Swapping residues in a nanobody against a bacterial acyl-CoA thioesterase

The target is a bacterial acyl-CoA thioesterase: MKDLKQFPVIFTIPVQWGEMDSFGHVNNVAYFRWCETARVEYLERIGLSASNGPKGLGPIVARIECNYRKPITYPDTVHVGAKVTRIGNSSFEMEHAIYTDALGLVADASSTLVVVDYGAGRSMPVPEAVRSAIRDLEKRDL

The starting binder, a nanobody numbered sequentially along its chain, is the first reference: DVQLQESGGGLVQAGGSLRLSCAASGSINGFTLIGWWRQAPGKEREFVARILGLRSIRLADSVKGRFTISIDSAENTLALQMNRLKPEDTAVYYCFATLLGHYWGQGTQVTVSS

Predicted starting complex, target first:
Amino acid sequence: MKDLKQFPVIFTIPVQWGEMDSFGHVNNVAYFRWCETARVEYLERIGLSASNGPKGLGPIVARIECNYRKPITYPDTVHVGAKVTRIGNSSFEMEHAIYTDALGLVADASSTLVVVDYGAGRSMPVPEAVRSAIRDLEKRDL
Amino acid sequence: DVQLQESGGGLVQAGGSLRLSCAASGSINGFTLIGWWRQAPGKEREFVARILGLRSIRLADSVKGRFTISIDSAENTLALQMNRLKPEDTAVYYCFATLLGHYWGQGTQVTVSS
């Protein structure tokens, strides 16, 4: 069960009328944008954000998927959780849960992020500082 | 692709104010993150302020209480209001945005004289 309490980062976003498609539901692309927003907040906390500059260390999304459980309509409020579930050598796996005030759990998602040295233009091992930041934020031995 | 263009830089006395503006070629409301970074001579680029998801504002500790970041959706611009400027605020200020990629402006010079 995707309980919001298990997510160290939660981002709250109102549904916009313009996110509705012609079939009367929020378009599936909006769900990915909500996940991206929560992921950016997480990345800032672990030191893998734009704050490192254009030649610094940063992430790239190698894969993302979303399981849509319930359609959403305007008006509503979205709560998106973000957490890391596994740390590999140069990558890590993230999980998201999307809740709304009106509907409860409406979607879940996962992604694979790769650490990139943008100055060198190549992937690199997840730095120990980043690994430690993830472990501290998750309060788990990953 | 996204083009970002800063304006409003210049020379100002310590204690003075400046307002920077960043114009975007695409809709500014579409960015996941948009903000300001700066680079002083001989130093690395550092974070100043950003807006995440059009609502979550963060400012660097060194500028809290003096700088305000905002979006003008009608003009499709990001603004940085800088008050009570200090010589250590002297830097090139860069607009930055994230939307599937990372985009930087060319920068605008802010010089604060003592």
């Amino acid at each position: 069960m995707k309980d919001l309490k298990q997510f160290p980062v939660i981002f709250t976003i109102p549904v916009q009328w313009g996110e509705m498609d012609s079939f009367g539901h929020v378009n599936n692309v909006a769900y990915f944008r909500w996940c991206e927003t929560a992921r950016v907040e997480y990345l800032e906390r672990i030191g893998l954000s734009a704050s490192n500059g254009p030649k610094g260390l940063g992430p790239i999304v190698a894969r993302i998927e979303c399981n849509y459980r319930k359609p959403i309509t305007y008006p509503d409020t979205v709560h998106v959780g973000a957490k890391v579930t596994r740390i590999g050598n140069s990558s890590f796996e993230m999980e998201h849960a999307i809740y709304t005030d009106a509907l409860g759990l409406v979607a879940d998602a996962s992604s694979t992020l790769v650490v990139v040295d943008y100055g060198a233009g190549r992937s690199m091992p997840v730095p120990e500082a980043v690994r430690s930041a993830i472990r501290d934020l998750e309060k788990r031995d990953l | 692709d996204v083009q970002l263009q800063e304006s409003g830089g210049g020379l100002v006395q310590a204690g003075g104010s400046l307002r920077l503006s960043c114009a975007a070629s695409g809709s500014i409301n579409g960015f996941t993150l948009i903000g300001w970074w700066r680079q002083a001579p001989g130093k690395e680029r550092e974070f100043v302020a950003r807006i995440l998801g059009l609502r979550s504002i963060r400012l660097a500790d060194s500028v809290k209480g003096r700088f305000t970041i905002s979006i003008d959706s009608a003009e499709n611009t990001l603004a940085l209001q800088m008050n009570r400027l200090k010589p250590e605020d002297t830097a090139v200020y860069y607009c930055f945005a994230t939307l599937l990629g990372h985009y930087w402006g060319q920068g605008t010079q802010v010089t604060v004289s003592s």

Every structure and outcome here reflects a computed view of the interface, not a laboratory measurement.

Binder Leu99, in CDR3, only grazes target Arg33. What is the impact of L99D on predicted binding strength?

Result: Predicted binding is essentially unaffected, and the reference stays. Asp99 grazes target Glu36 instead, so one marginal contact seems to replace another.

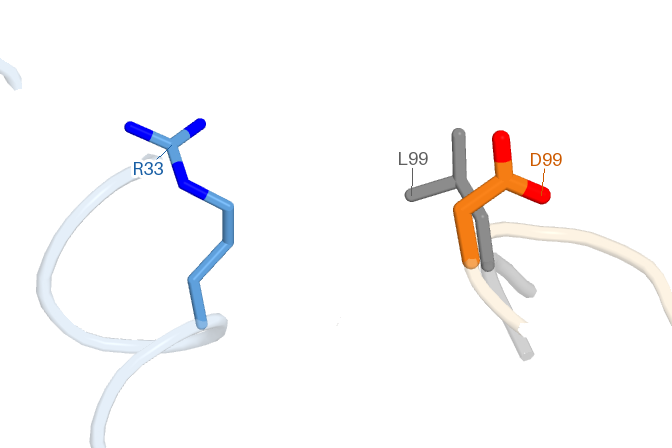
L99D near target Arg33, with the old side chain gray, the new one orange and the target blue. The close-ups each come from a single predicted structure, whose polar contacts are dashed; the text goes by what most predictions agree on, which may be fewer bonds.

Binder Phe31, in CDR1, has no consistent contact with the target. Does F31D improve binding?

Result: No, predicted binding is far worse, and the mutant cannot be placed reliably on the target. Contacts do not explain this; the ring may support the loop's shape.

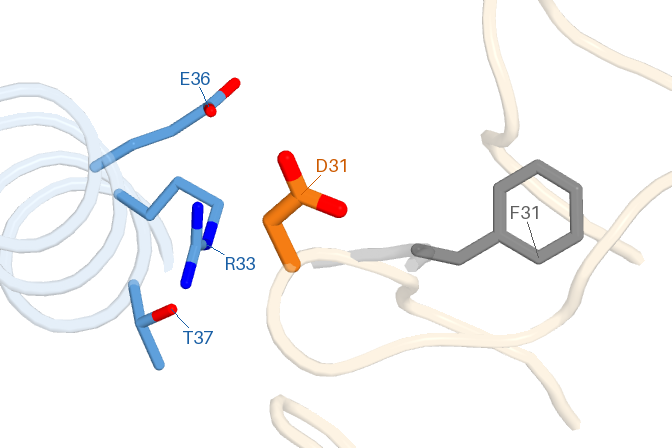
F31D with target Arg33, Glu36 and Thr37.

Binder Leu52, in CDR2, nestles against target Phe11, Thr37, Val40 and Glu41. Is the L52R mutant's binding stronger or weaker?

Result: Much weaker in the prediction, with no dependable binding pose. A long, charged side chain probably cannot fit this largely nonpolar patch as leucine does.

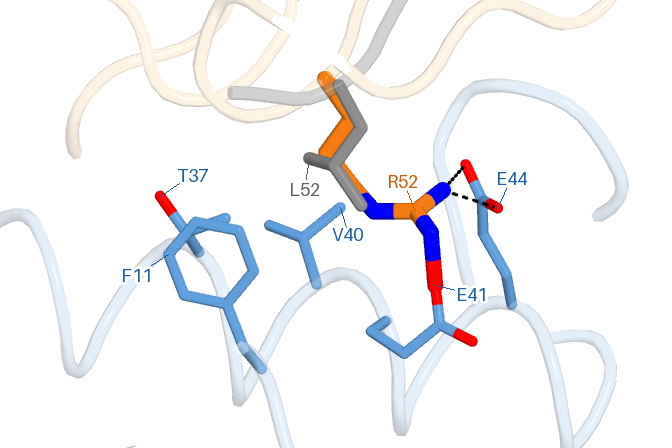
L52R with target Phe11, Thr37, Val40 and Glu41.

Binder Arg55, in CDR2, hydrogen-bonds to the target's Thr12 backbone and rests on its Pro14, while Leu100, in CDR3, skims target Glu36. Does binding drop with R55I+L100F?

Result: No, it is predicted to climb, and this mutant becomes the reference. Ile55 lies against target Phe11 and Ile13. Phe100 meets target Val29, Phe32 and Arg33, and its backbone hydrogen-bonds to Glu36. Both swaps plausibly bury more nonpolar surface, but their contributions cannot be separated here.

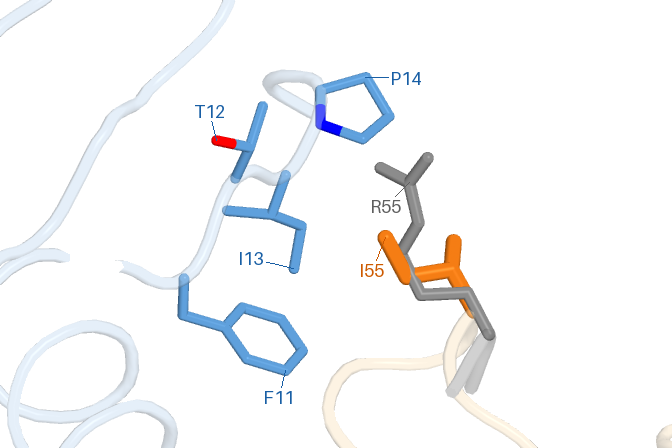
R55I with target Phe11, Thr12, Ile13 and Pro14.

Binder Leu54, in CDR2, just reaches target Gln16. How does L54G affect binding strength?

Result: Predicted strength increases, and the swap joins the reference. Gly54 makes no lasting contact, but binder framework residue Arg45 now touches target Gly53. Glycine may let the loop turn more easily, though the contacts do not establish this.

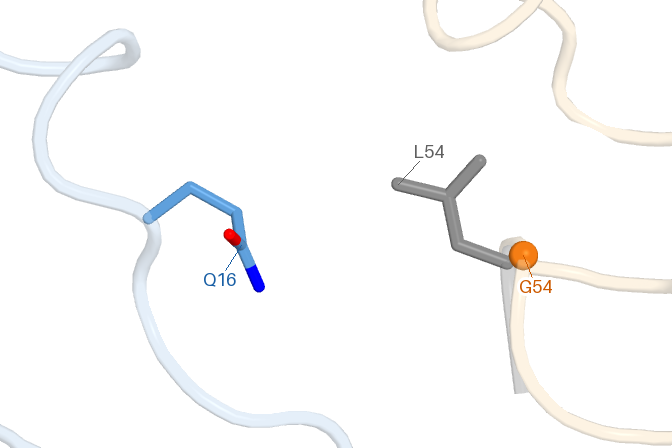
L54G beside target Gln16.

Binder Gly30, in CDR1, brushes target Arg33, and Phe96, in CDR3, leans on target Ser51. Does G30P+F96Y improve binding?

Result: No, it makes predicted binding worse. Pro30 still brushes Arg33, while Tyr96 shifts to target Ala50. Binder Trp37 moves its hydrogen bond from the Ser51 backbone to that of Ala50, and binder His102 loses Ala50. The rearranged fit may be poorer, but neither swap alone can be blamed.

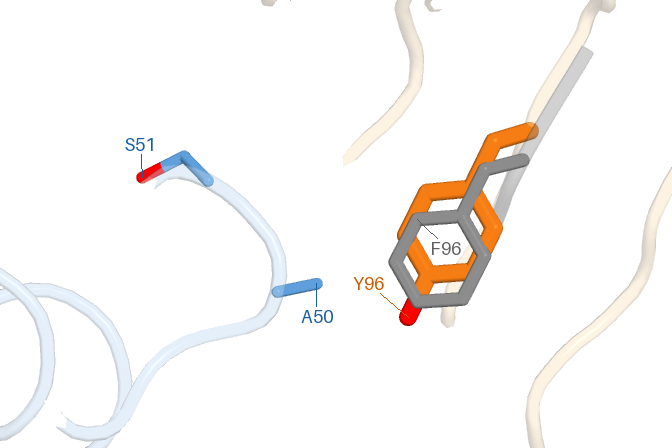
F96Y with target Ala50 and Ser51.

In the current reference, binder Leu99 sits firmly against target Arg33. Does L99D now make binding stronger or weaker?

Result: Far weaker, as modelled. Asp99 only skims target Glu36, and binder Phe100 loses target Phe32 and Arg33. The once neutral swap probably costs more because Leu99 and Phe100 now form a shared patch on the target helix.

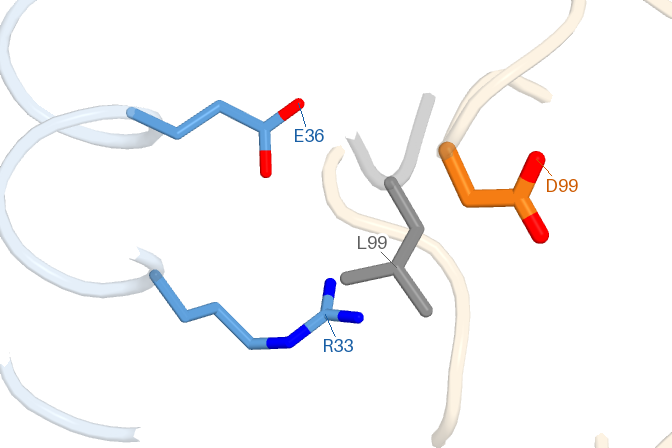
L99D with target Arg33 and Glu36.

Binder Ser56, in CDR2, touches target Phe11, and binder Leu99 rests on target Arg33. Judge S56R+L99E: does binding drop?

Result: Yes, predicted binding drops sharply. Arg56 keeps Phe11 and adds a salt bridge to target Glu41, but Glu99 leaves Arg33 for a faint contact with target Glu36, and binder Phe100 loses target Phe32. The resemblance to L99D points toward position 99, without isolating it.

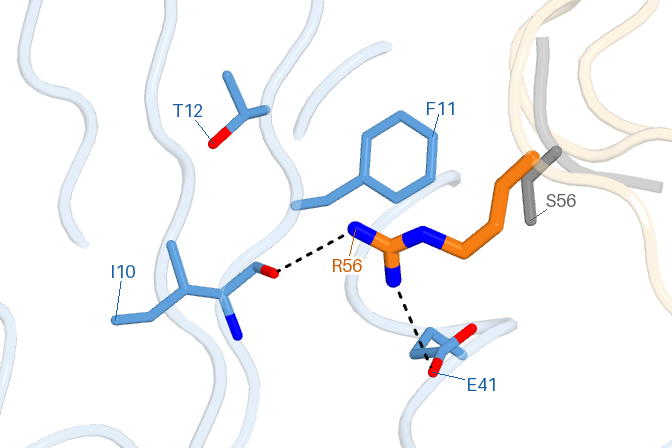
S56R with target Ile10, Phe11, Thr12 and Glu41.

Binder Arg50, in CDR2, forms a salt bridge with target Glu44. What does R50N do to binding strength?

Result: Computed strength decreases greatly. Asn50 holds no stable contact, presumably because it lacks both the reach and the charge to pair with Glu44.

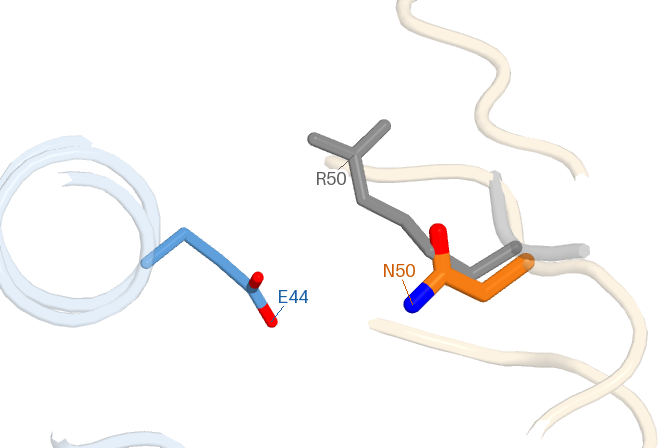
R50N beside target Glu44.

Binder Leu52 still sits among target Phe11, Thr37, Val40 and Glu41. Does L52I improve binding?

Result: No, predicted binding is far worse, and no reliable pose emerges. Isoleucine is just as nonpolar but branches closer to the backbone. Together with L52R, this suggests that the site depends on leucine's shape.

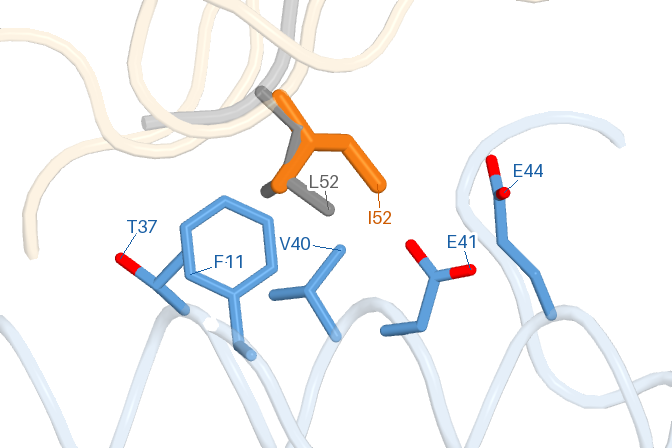
L52I with target Phe11, Thr37, Val40 and Glu41.

Binder Thr98, in CDR3, has only a glancing contact with target Glu36. Is the T98I mutant's binding stronger or weaker?

Result: Stronger in the prediction, so the reference takes this swap. Ile98 presses against target Glu36 and Val40. Replacing the hydroxyl with a larger hydrocarbon group likely covers the valine and the glutamate's carbon stem better.

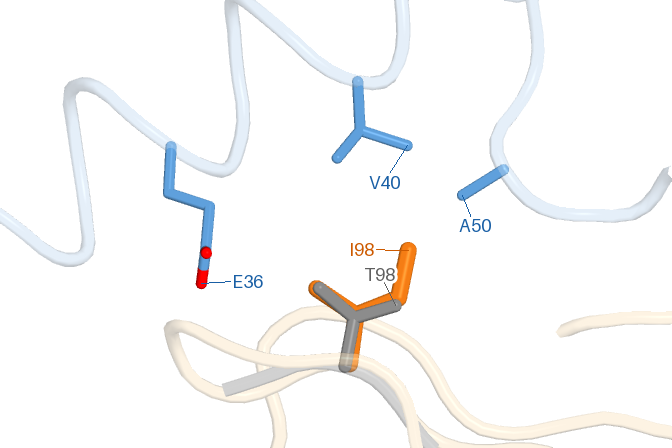
T98I with target Glu36, Val40 and Ala50.

Binder Gly30 lightly touches target Arg33, and His102, in CDR3, lies against target Ala50. Does binding drop with G30E+H102K?

Result: No, it is predicted to hold steady, and the reference is unchanged. The Glu30 backbone hydrogen-bonds to Arg33, and Lys102 hydrogen-bonds to target Tyr118. Binder Ile98 loses target Val40, among other shifts, so gains and losses may cancel.

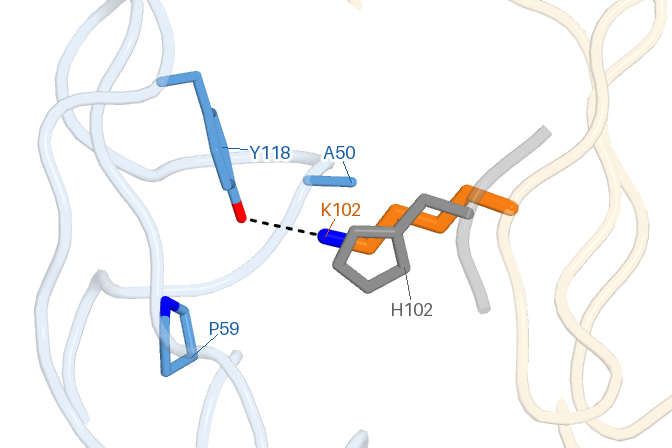
H102K with target Ala50, Pro59 and Tyr118.

Binder Arg58, in CDR2, makes a salt bridge with target Glu44, while binder Leu99 contacts target Arg33. What is the impact of R58K+L99R?

Result: Predicted binding strength decreases. Lys58 scarcely reaches Glu44, and Arg99 only grazes target Glu36. Keeping the positive charge does not preserve the salt bridge here, though either swap could account for the decline.

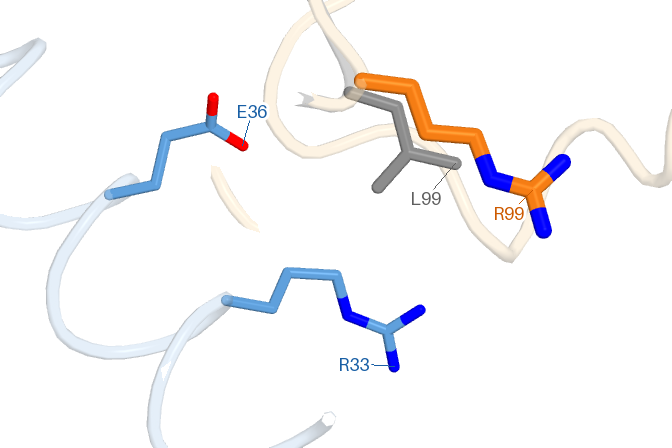
L99R with target Arg33 and Glu36.

Binder Phe100 covers target Val29, Phe32 and Arg33 and bonds through its backbone to Glu36; binder His102 touches target Ala50. Does F100D+H102V improve binding?

Result: No, modelled binding is much worse. Asp100 has no steady partner, Val102 hardly reaches Ala50, and binder Ile98 and Leu99 lose helix contacts too. Trading a ring for a charge on a nonpolar patch is a likely cause, although H102V may contribute.

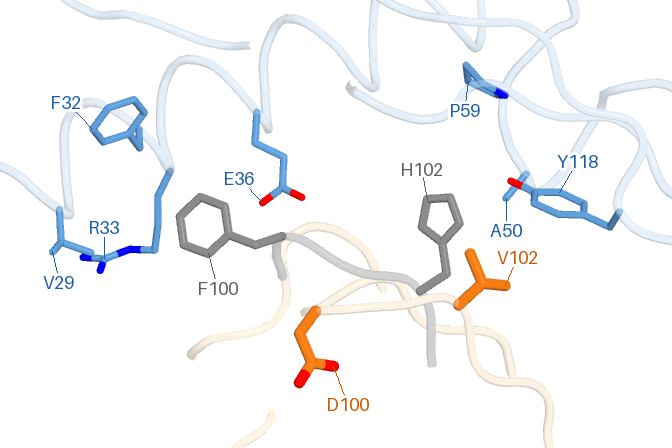
F100D+H102V with target Val29, Phe32, Arg33, Glu36 and Ala50.

Binder Thr32, in CDR1, hydrogen-bonds to target Glu36 and fits against Glu36 and Thr37. Is binding stronger or weaker with T32I?

Result: Far weaker, by prediction. Ile32 touches target Arg33, Glu36 and Val40, but the hydrogen bond is gone, and binder Ile98, Leu99 and Phe100 all give up some packing. Unlike at position 98, threonine's hydroxyl has a partner here, and extra bulk may also displace CDR3.

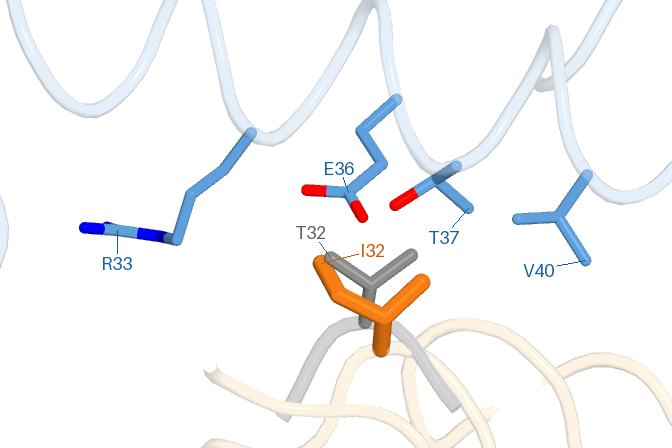
T32I with target Arg33, Glu36, Thr37 and Val40.

Binder Ile55 lies against target Phe11 and Ile13. Judge I55Y: does binding drop?

Result: No, predicted binding holds steady, and the reference keeps isoleucine. Tyr55 retains Phe11 and trades Ile13 for target Thr12, hydrogen-bonding to its backbone. This strand seems to accept either arrangement.

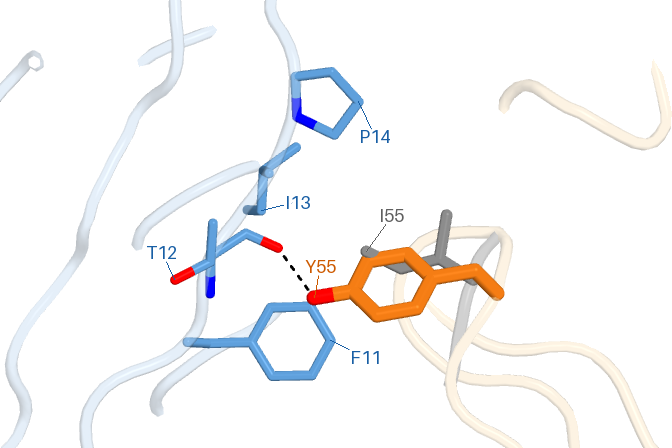
I55Y with target Phe11, Thr12, Ile13 and Pro14.

Binder Arg50 remains paired with the charge of target Glu44. How does R50Y affect binding strength?

Result: Predicted strength decreases. Tyr50 reaches Glu44 but forms no salt bridge, and contacts shift around target Ala50 and Ser51. With asparagine also disfavored, the positive charge probably matters.

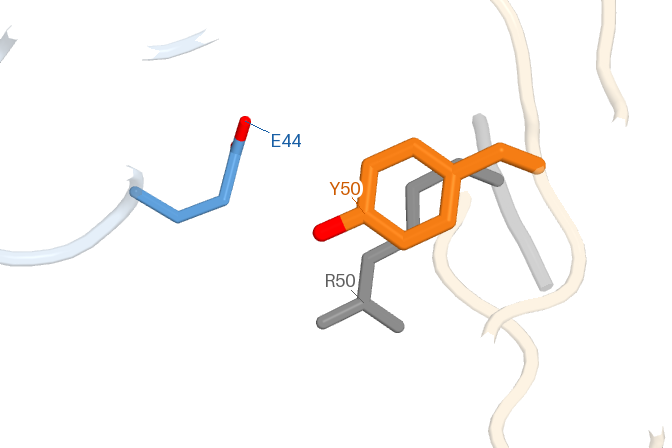
R50Y beside target Glu44.

Binder Phe100 holds its ring against target Val29, Phe32 and Arg33, with its backbone bonded to Glu36. Does F100Q improve binding?

Result: No, it makes predicted binding worse. Gln100 keeps the backbone hydrogen bond but loses the packing. This single swap suggests that the ring itself contributes.

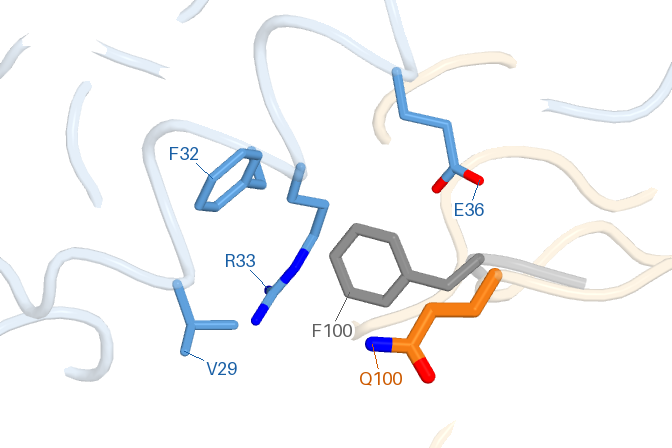
F100Q with target Val29, Phe32, Arg33 and Glu36.

The best design carries L54G+R55I+T98I+L100F. It has a confidently modelled interface and is predicted to bind far better than the start.

Its sequence is: DVQLQESGGGLVQAGGSLRLSCAASGSINGFTLIGWWRQAPGKEREFVARILGGISIRLADSVKGRFTISIDSAENTLALQMNRLKPEDTAVYYCFAILFGHYWGQGTQVTVSS

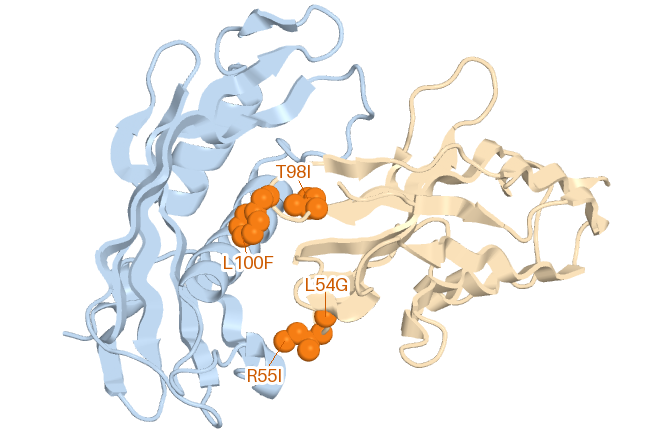
The final complex, with the target pale blue, the binder pale orange and the side chains that differ from the start as orange spheres.

Against this target, the predictions favor nonpolar CDR3 side chains along the helix from Val29 to Val40: binder Ile98, Leu99 and an aromatic Phe100. They also favor leucine specifically at binder position 52, between that helix and target Phe11. The preferred polar anchors are binder Thr32, hydrogen-bonded to target Glu36, and binder Arg50 and probably Arg58, paired with target Glu44. Binder position 55 takes isoleucine or tyrosine, and glycine is preferred to leucine at 54. Binder Trp37, Arg45, Phe96, His102 and Trp104 complete the interface along the target loop from Ala50 to Pro54.

The predictions disfavor charged or polar replacements in the assembled patch at binder positions 99 and 100, reshaping Leu52, removing the charge of Arg50 or the hydroxyl of Thr32, and putting aspartate in place of Phe31, even though that ring makes no steady contact with the target.